# Side-chain preferences at a nanobody interface with a histidine phosphatase

The target was a histidine phosphatase from Phyllobacteriaceae: MRQLFLLRHGKSSWDNPALPDFSRPLAERGRKAARLVGKEMASRGWMPDLAIVSAAIRTRQTWERIVAQWPKNACVFEFSDAIYEAQPERILAEIRKVNGSIQSLLVIGHNPGLETLAWQLASTTSDANALQTMSRKFPTGAVVRFQTMERWANLHPASADLTDFLRPKDLAWSILPSS

The starting binder was a 126-residue nanobody: EVQLVESGGGLVQPGGSLRLSCAASGFPLGSSDGIHWVRRAPGKGEELVARIMPYSGPSYYADSVKGRFTISADISKNTAYLQMNSLRVEDTAVYYCARNNEDSDDSDDDDDFDHWGQGTLVTVSS

A model of the two together, with the target as the first chain:
Amino acid sequence: MRQLFLLRHGKSSWDNPALPDFSRPLAERGRKAARLVGKEMASRGWMPDLAIVSAAIRTRQTWERIVAQWPKNACVFEFSDAIYEAQPERILAEIRKVNGSIQSLLVIGHNPGLETLAWQLASTTSDANALQTMSRKFPTGAVVRFQTMERWANLHPASADLTDFLRPKDLAWSILPSS
Amino acid sequence: EVQLVESGGGLVQPGGSLRLSCAASGFPLGSSDGIHWVRRAPGKGEELVARIMPYSGPSYYADSVKGRFTISADISKNTAYLQMNSLRVEDTAVYYCARNNEDSDDSDDDDDFDHWGQGTLVTVSS
Repeated sequence: MRQLFLLRHGKSSWDNPALPDFSRPLAERGRKAARLVGKEMASRGWMPDLAIVSAAIRTRQTWERIVAQWPKNACVFEFSDAIYEAQPERILAEIRKVNGSIQSLLVIGHNPGLETLAWQLASTTSDANALQTMSRKFPTGAVVRFQTMERWANLHPASADLTDFLRPKDLAWSILPSS
Repeated sequence: EVQLVESGGGLVQPGGSLRLSCAASGFPLGSSDGIHWVRRAPGKGEELVARIMPYSGPSYYADSVKGRFTISADISKNTAYLQMNSLRVEDTAVYYCARNNEDSDDSDDDDDFDHWGQGTLVTVSS
């Protein structure tokens, strides 16, 4: 059984409007959210074999803060231009290229493509509470977890069970140090 | 420039129907995180009524309107709609359409929406 995690980057900053979109960094809230999410993923055993991360600055910074909460060398990763603000079909095409030996995959990307793909993949046996929560909003910093019996090359609509939807606001913000 | 313009409000008797429209301009509706309908009744805070993702994904509805209201979108017209059936006096409010803030982390201190329409008044009264 394979696991897929789709994670939307943390809240980004608009402090420097001269920056191109690709270069826009995380805001302080986004940095805190990424640390919280990374900690929670580790506590749940959600540390993937491979992470594919959009090459934009905000997605790289999200990854950096997540992986800092994990043991050194816990996860192989790569940056991808193909995932940057990609439509759901392109994200799925990149997932389908992943080596069959990878059992757990994280993709860090952007909406609306990431959320749309999550809805497309969700099977009829997906967790009802997770689906209901996600239907209200897929915020920055959120991660959705799937389980599937499919090989990556055969992943297709309705072929994965959406099992969990984790939002930053559901985490204990008051216990994190400022950074 | 991003704009959202609501229309379709008015006076209706209990049990009646109205259809609200939200015409979007300055961005393609299909590339947004979605459109929400939010309402504010006198002396009450705002209530999220419904959400749609324009291409795929289920719509969200508040418990107070489930089974009575239907949200939809027409991408070719860049317009979202709220069909309101079996209207009740407690549905009386100013209805706004709002675009998701793509960078919202859903915290209490973060704006959930980056653009709002002007609002359209719905009055349900005998």

The site combined a largely basic region of the target (R8, R24, R29, K137 and K169) with a helical surface bearing E115, W119, S135 and R136. The binder's acidic CDR3 and D33 of CDR1 faced the former, and CDR2 the latter. Numbering is sequential along each chain and follows no antibody scheme.

Computation, not experiment, underlay every structure and every effect on binding reported here. Each round compared a variant with the baseline, the best design up to that point.

## CDR1, CDR2 and the middle of CDR3

In round 1, D33I/S56R was predicted to weaken binding greatly and was set aside. Binder D33 had formed a salt bridge with target R8 and rested against N111, whereas binder S56 had only grazed target T116 and Q120. The variant could not be placed reliably. Losing the salt bridge was a plausible cause, but the replacements were not separated.

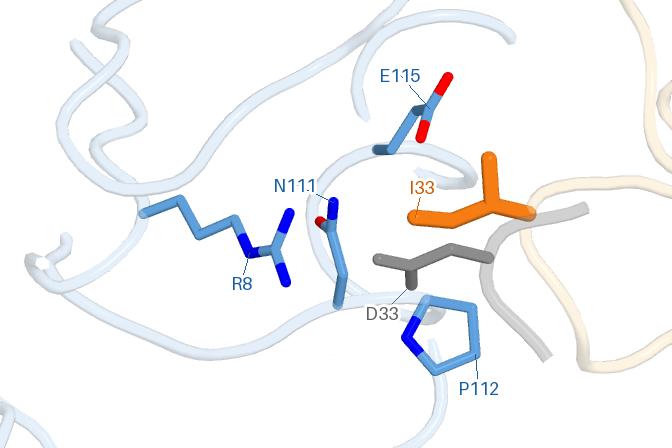
D33I beside target R8, N111, P112 and E115, with the old side chain gray, the new one orange and target residues blue. Only one of the repeated predictions is pictured each time, with dashes for its possible hydrogen bonds; only those that persist from model to model count as bonds in the text.

In round 2, P58A/S104H helped predicted binding, and both replacements entered the baseline. Alanine retained proline's contact with target W119. Binder S104 had hydrogen-bonded to target K137 and T140; the histidine instead lay against target W14, to which binder D103 lost its hydrogen bond. Ring packing may have offset the lost bonds, although neither replacement could be credited alone.

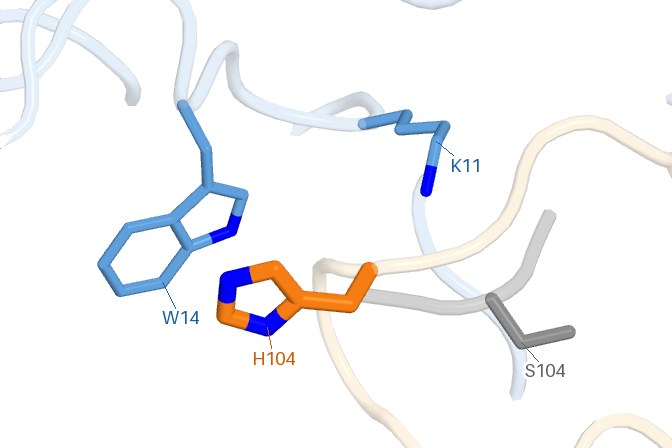
S104H near target K11 and W14, with the old binder superposed on the new pose.

The computation for M53N/S107Y, in round 3, gave weaker binding, and the baseline stood. Binder M53 had packed against target E115, which asparagine scarcely reached. Tyrosine extended serine's marginal contact with target R29 into packing against R29, A33, P168 and K169, but among other shifts, binder D103 lost its salt bridge to target R24. Either replacement could have been responsible.

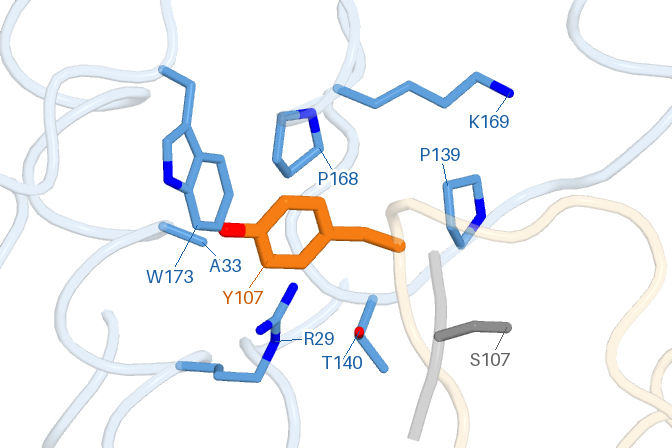
S107Y among target R29, A33, P168 and K169, with the old binder superposed on the new pose.

The N100H variant of round 4 was dropped, being predicted to bind far worse. Binder N100 had made no persistent contact, while histidine hydrogen-bonded to the backbone of target R136 and leaned on K137. Binder D103 lost its packing against target R24, but the contacts did not explain so large a decline.

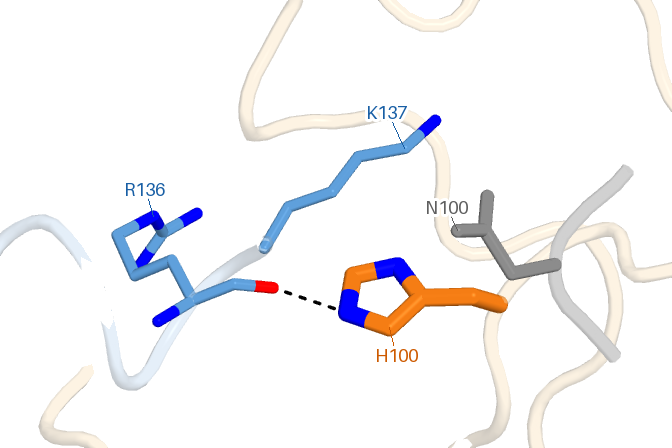
N100H beside target R136 and K137.

When H104N was made in round 5, modelled binding went down, so histidine stayed. Its contact with target W14 gave way to a faint touch on K11, and binder D103 ceased to pack against target W14 and R24. The smaller amide presumably offered too little surface to substitute for a ring.

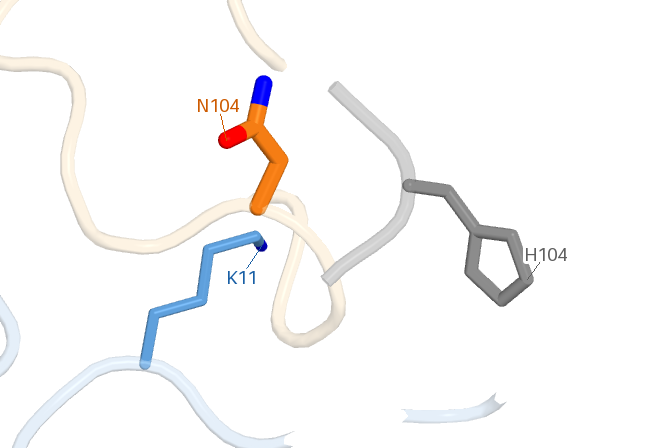
H104N near target K11, with the old binder superposed on the new pose.

In round 6, H104W was predicted to strengthen binding and was carried forward. Tryptophan left target W14 to lie against K137, and it restored the backbone-to-backbone hydrogen bond that serine had made with target T140. Binder D106 gained packing against target P139 and K169, while binder D103 shifted its packing from target W14 and R24 to S12. A broad indole suits the hydrocarbon stem of a lysine, which may account for the gain.

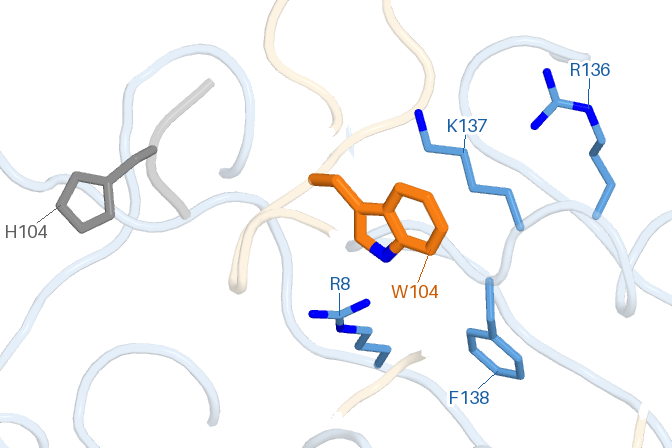
H104W among target R8, R136, K137 and F138, with the old binder superposed on the new pose.

## Charged positions across the three loops

In round 7, D106W severely hindered predicted binding and was rejected. In this baseline, binder D106 formed a salt bridge with target R29, hydrogen-bonded to the backbone of K169 and fitted against P139, P168 and K169. No dependable complex emerged with tryptophan, suggesting that a large neutral ring was ill suited to this basic patch.

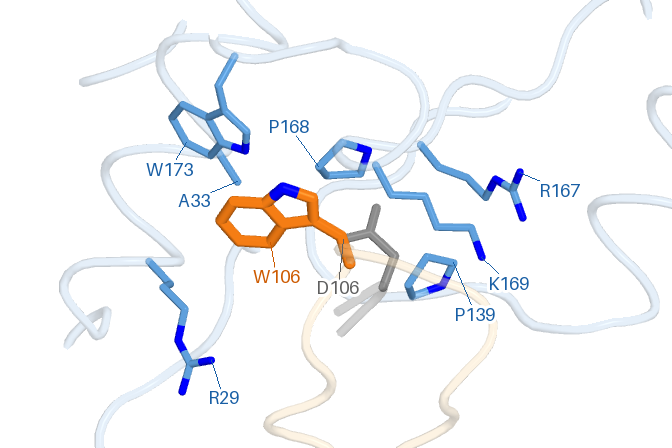
D106W among target R29, P139, P168 and K169.

Much weaker binding was computed for R51S in round 8, leaving the baseline intact. Binder R51 had paired with target E115, hydrogen-bonded to the backbone of M134 and S135, and lain along R136. Serine has neither the charge nor the reach for these roles, which probably explained why the variant's position on the target was uncertain.

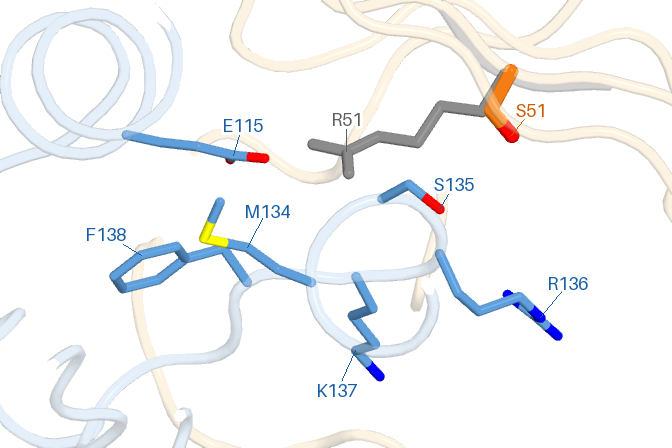
R51S near target E115, M134, S135 and R136, with the variant superposed on the earlier pose.

The S59G/D106W variant of round 9 was expected to bind far worse and was discarded. Binder S59 had only brushed target S135, whereas D106W again removed the acidic partner of target R29. No convincing arrangement was obtained. Because D106W had fared similarly alone, the round revealed little about the glycine.

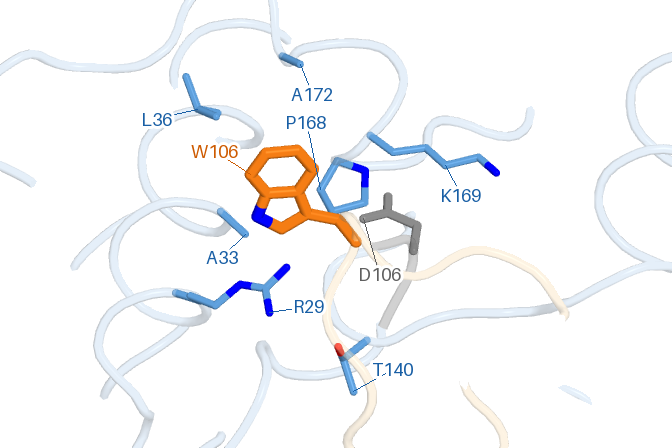
D106W among target R29, A33, T140, P168 and K169.

With D33T in round 10, predicted binding fell steeply, and aspartate was retained. Threonine is polar but cannot reproduce the salt bridge to target R8, and its branched shape may also have fitted poorly against target N111. The binding geometry was left unresolved. This single replacement supported the suspicion from round 1 that losing D33 was costly in itself.

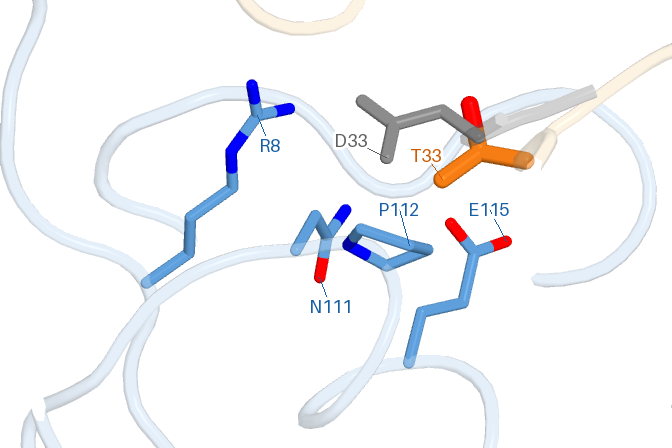
D33T beside target R8, N111, P112 and E115.

In round 11, R51G was predicted to weaken binding sharply and was not adopted. Glycine removed the entire side chain that had engaged target E115 and the stretch from M134 to R136, and no trustworthy placement resulted. Together with R51S, this pointed to the missing arginine as the cause, more than to any peculiarity of its substitutes.

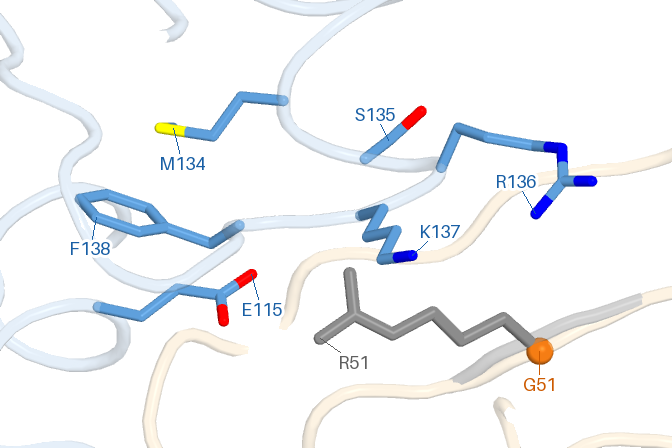
R51G near target E115, M134, S135 and R136, with the variant superposed on the earlier pose.

In round 12, D105E greatly hindered modelled binding, so the baseline held. Binder D105 had formed a salt bridge with target R29, packed against K11 and bonded through its own backbone to K137; glutamate merely skimmed K11. Binder E102 and D103 also lost hydrogen bonds to target R8 and S12, respectively, and new salt bridges from binder D110 to target R136 and K169 did not compensate. With charge conserved, the extra methylene appeared to have unsettled the loop.

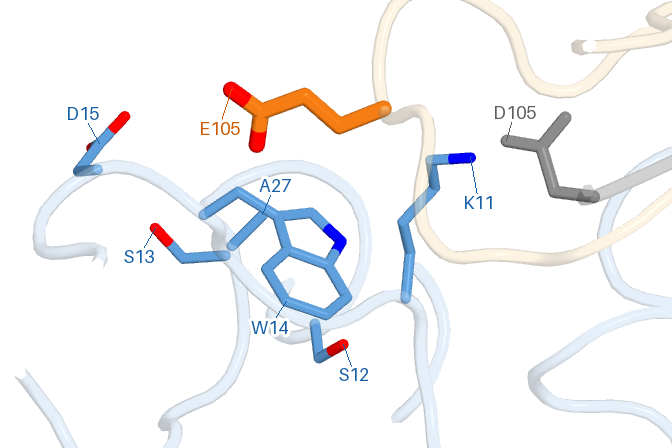
D105E near target K11, S12 and W14, with the old binder superposed on the new pose.

## The helical surface and the flanks of the loops

For S31W, in round 13, the computation gave tighter binding, and the replacement joined the baseline. Binder S31 had hardly reached target P112, whereas tryptophan spread across A86, Q87, P112 and G113. These residues, mostly small or nonpolar, probably offered a shelf that a flat ring could cover without disturbing other contacts.

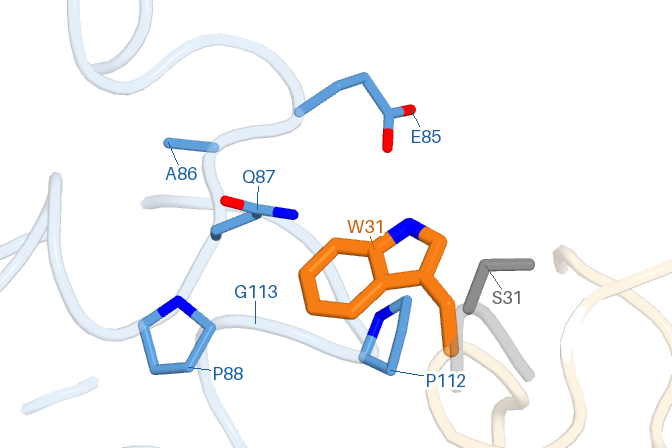
S31W beside target A86, Q87, P112 and G113.

The S32D/D103N variant of round 14 was dropped, with far poorer predicted binding. Binder S32 had been in marginal contact with target P112, while binder D103 had hydrogen-bonded to target K11, S12 and W14. The variant yielded no reliable model of the complex. Adding a charge in CDR1, altering the CDR3 hydrogen bonds, or both could have caused the loss.

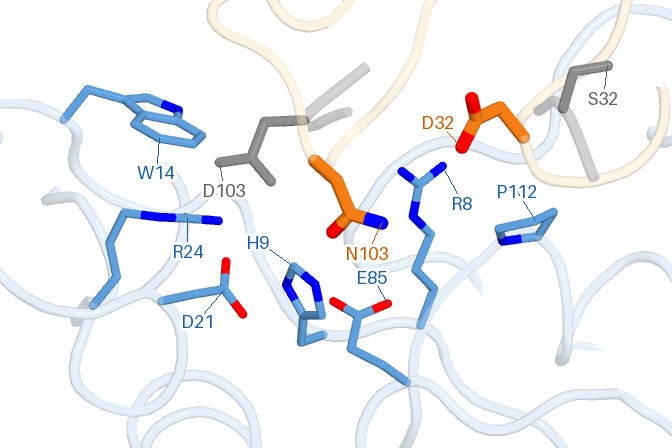
S32D/D103N near target R8, W14, R24 and P112, with the variant superposed on the earlier pose.

When S56G was made in round 15, computed binding went down, and serine was kept. Binder S56 by then rested against target W119, but glycine made only glancing contact with T116. Binder D33 also lost a hydrogen bond to target N111, along with an unfavorable approach to the like-charged E115. Even a small side chain against W119 therefore seemed useful, although added backbone flexibility may have contributed to the decline.

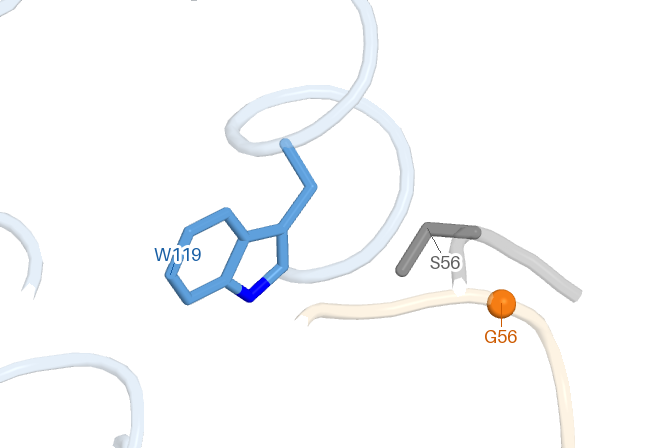
S56G beside target W119.

In round 16, D111N was predicted to leave binding essentially unchanged and was not carried forward. Neither aspartate nor asparagine at binder position 111 made lasting contact with the target, consistent with this charge contributing little to the interface.

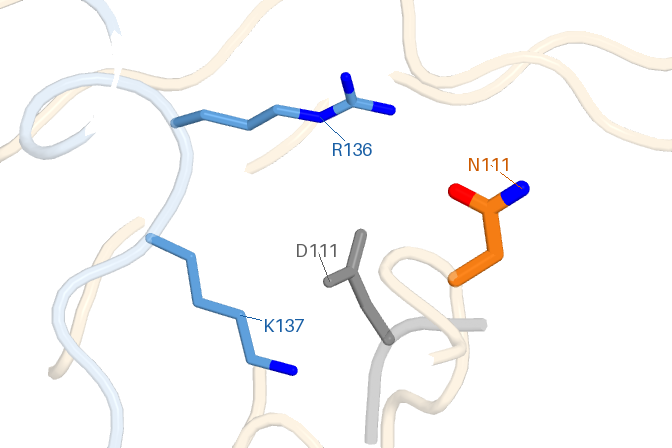
D111N near target R136 and K137.

## The interface as a whole

The best design in the series differed from the start by S31W/P58A/S104W. It was predicted to bind far better, and its interface was modelled with confidence.

Its sequence was: EVQLVESGGGLVQPGGSLRLSCAASGFPLGWSDGIHWVRRAPGKGEELVARIMPYSGASYYADSVKGRFTISADISKNTAYLQMNSLRVEDTAVYYCARNNEDWDDSDDDDDFDHWGQGTLVTVSS

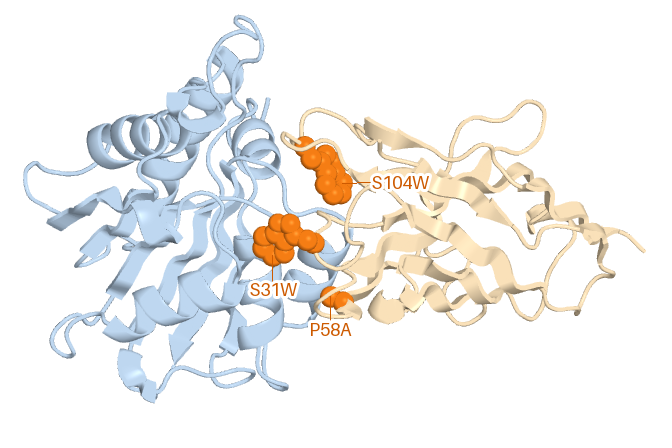
The whole final complex, with the target pale blue, the binder pale orange and the side chains that differ from the start as orange spheres.

The predictions favored a binder that preserved precisely placed charges: D33 against target R8, R51 against target E115 and the backbone of S135, and D105 and D106 at the target's R29 and K169 patch. Every variant that altered these positions fared far worse, even when glutamate kept the charge at 105. Binder D103, hydrogen-bonded to target S12 and W14, also appeared worth preserving, although it was never replaced alone.

Around this polar core, the predictions favored tryptophan at binder position 31, over target A86, Q87, P112 and G113, and at 104, against target K137. Serine was preferred to glycine at binder position 56, and alanine at 58 was at least compatible with target W119. The changes to avoid were shortening R51, neutralizing or lengthening the contacting aspartates, and adding bulk indiscriminately: histidine at 100 gained contacts yet lost much predicted binding.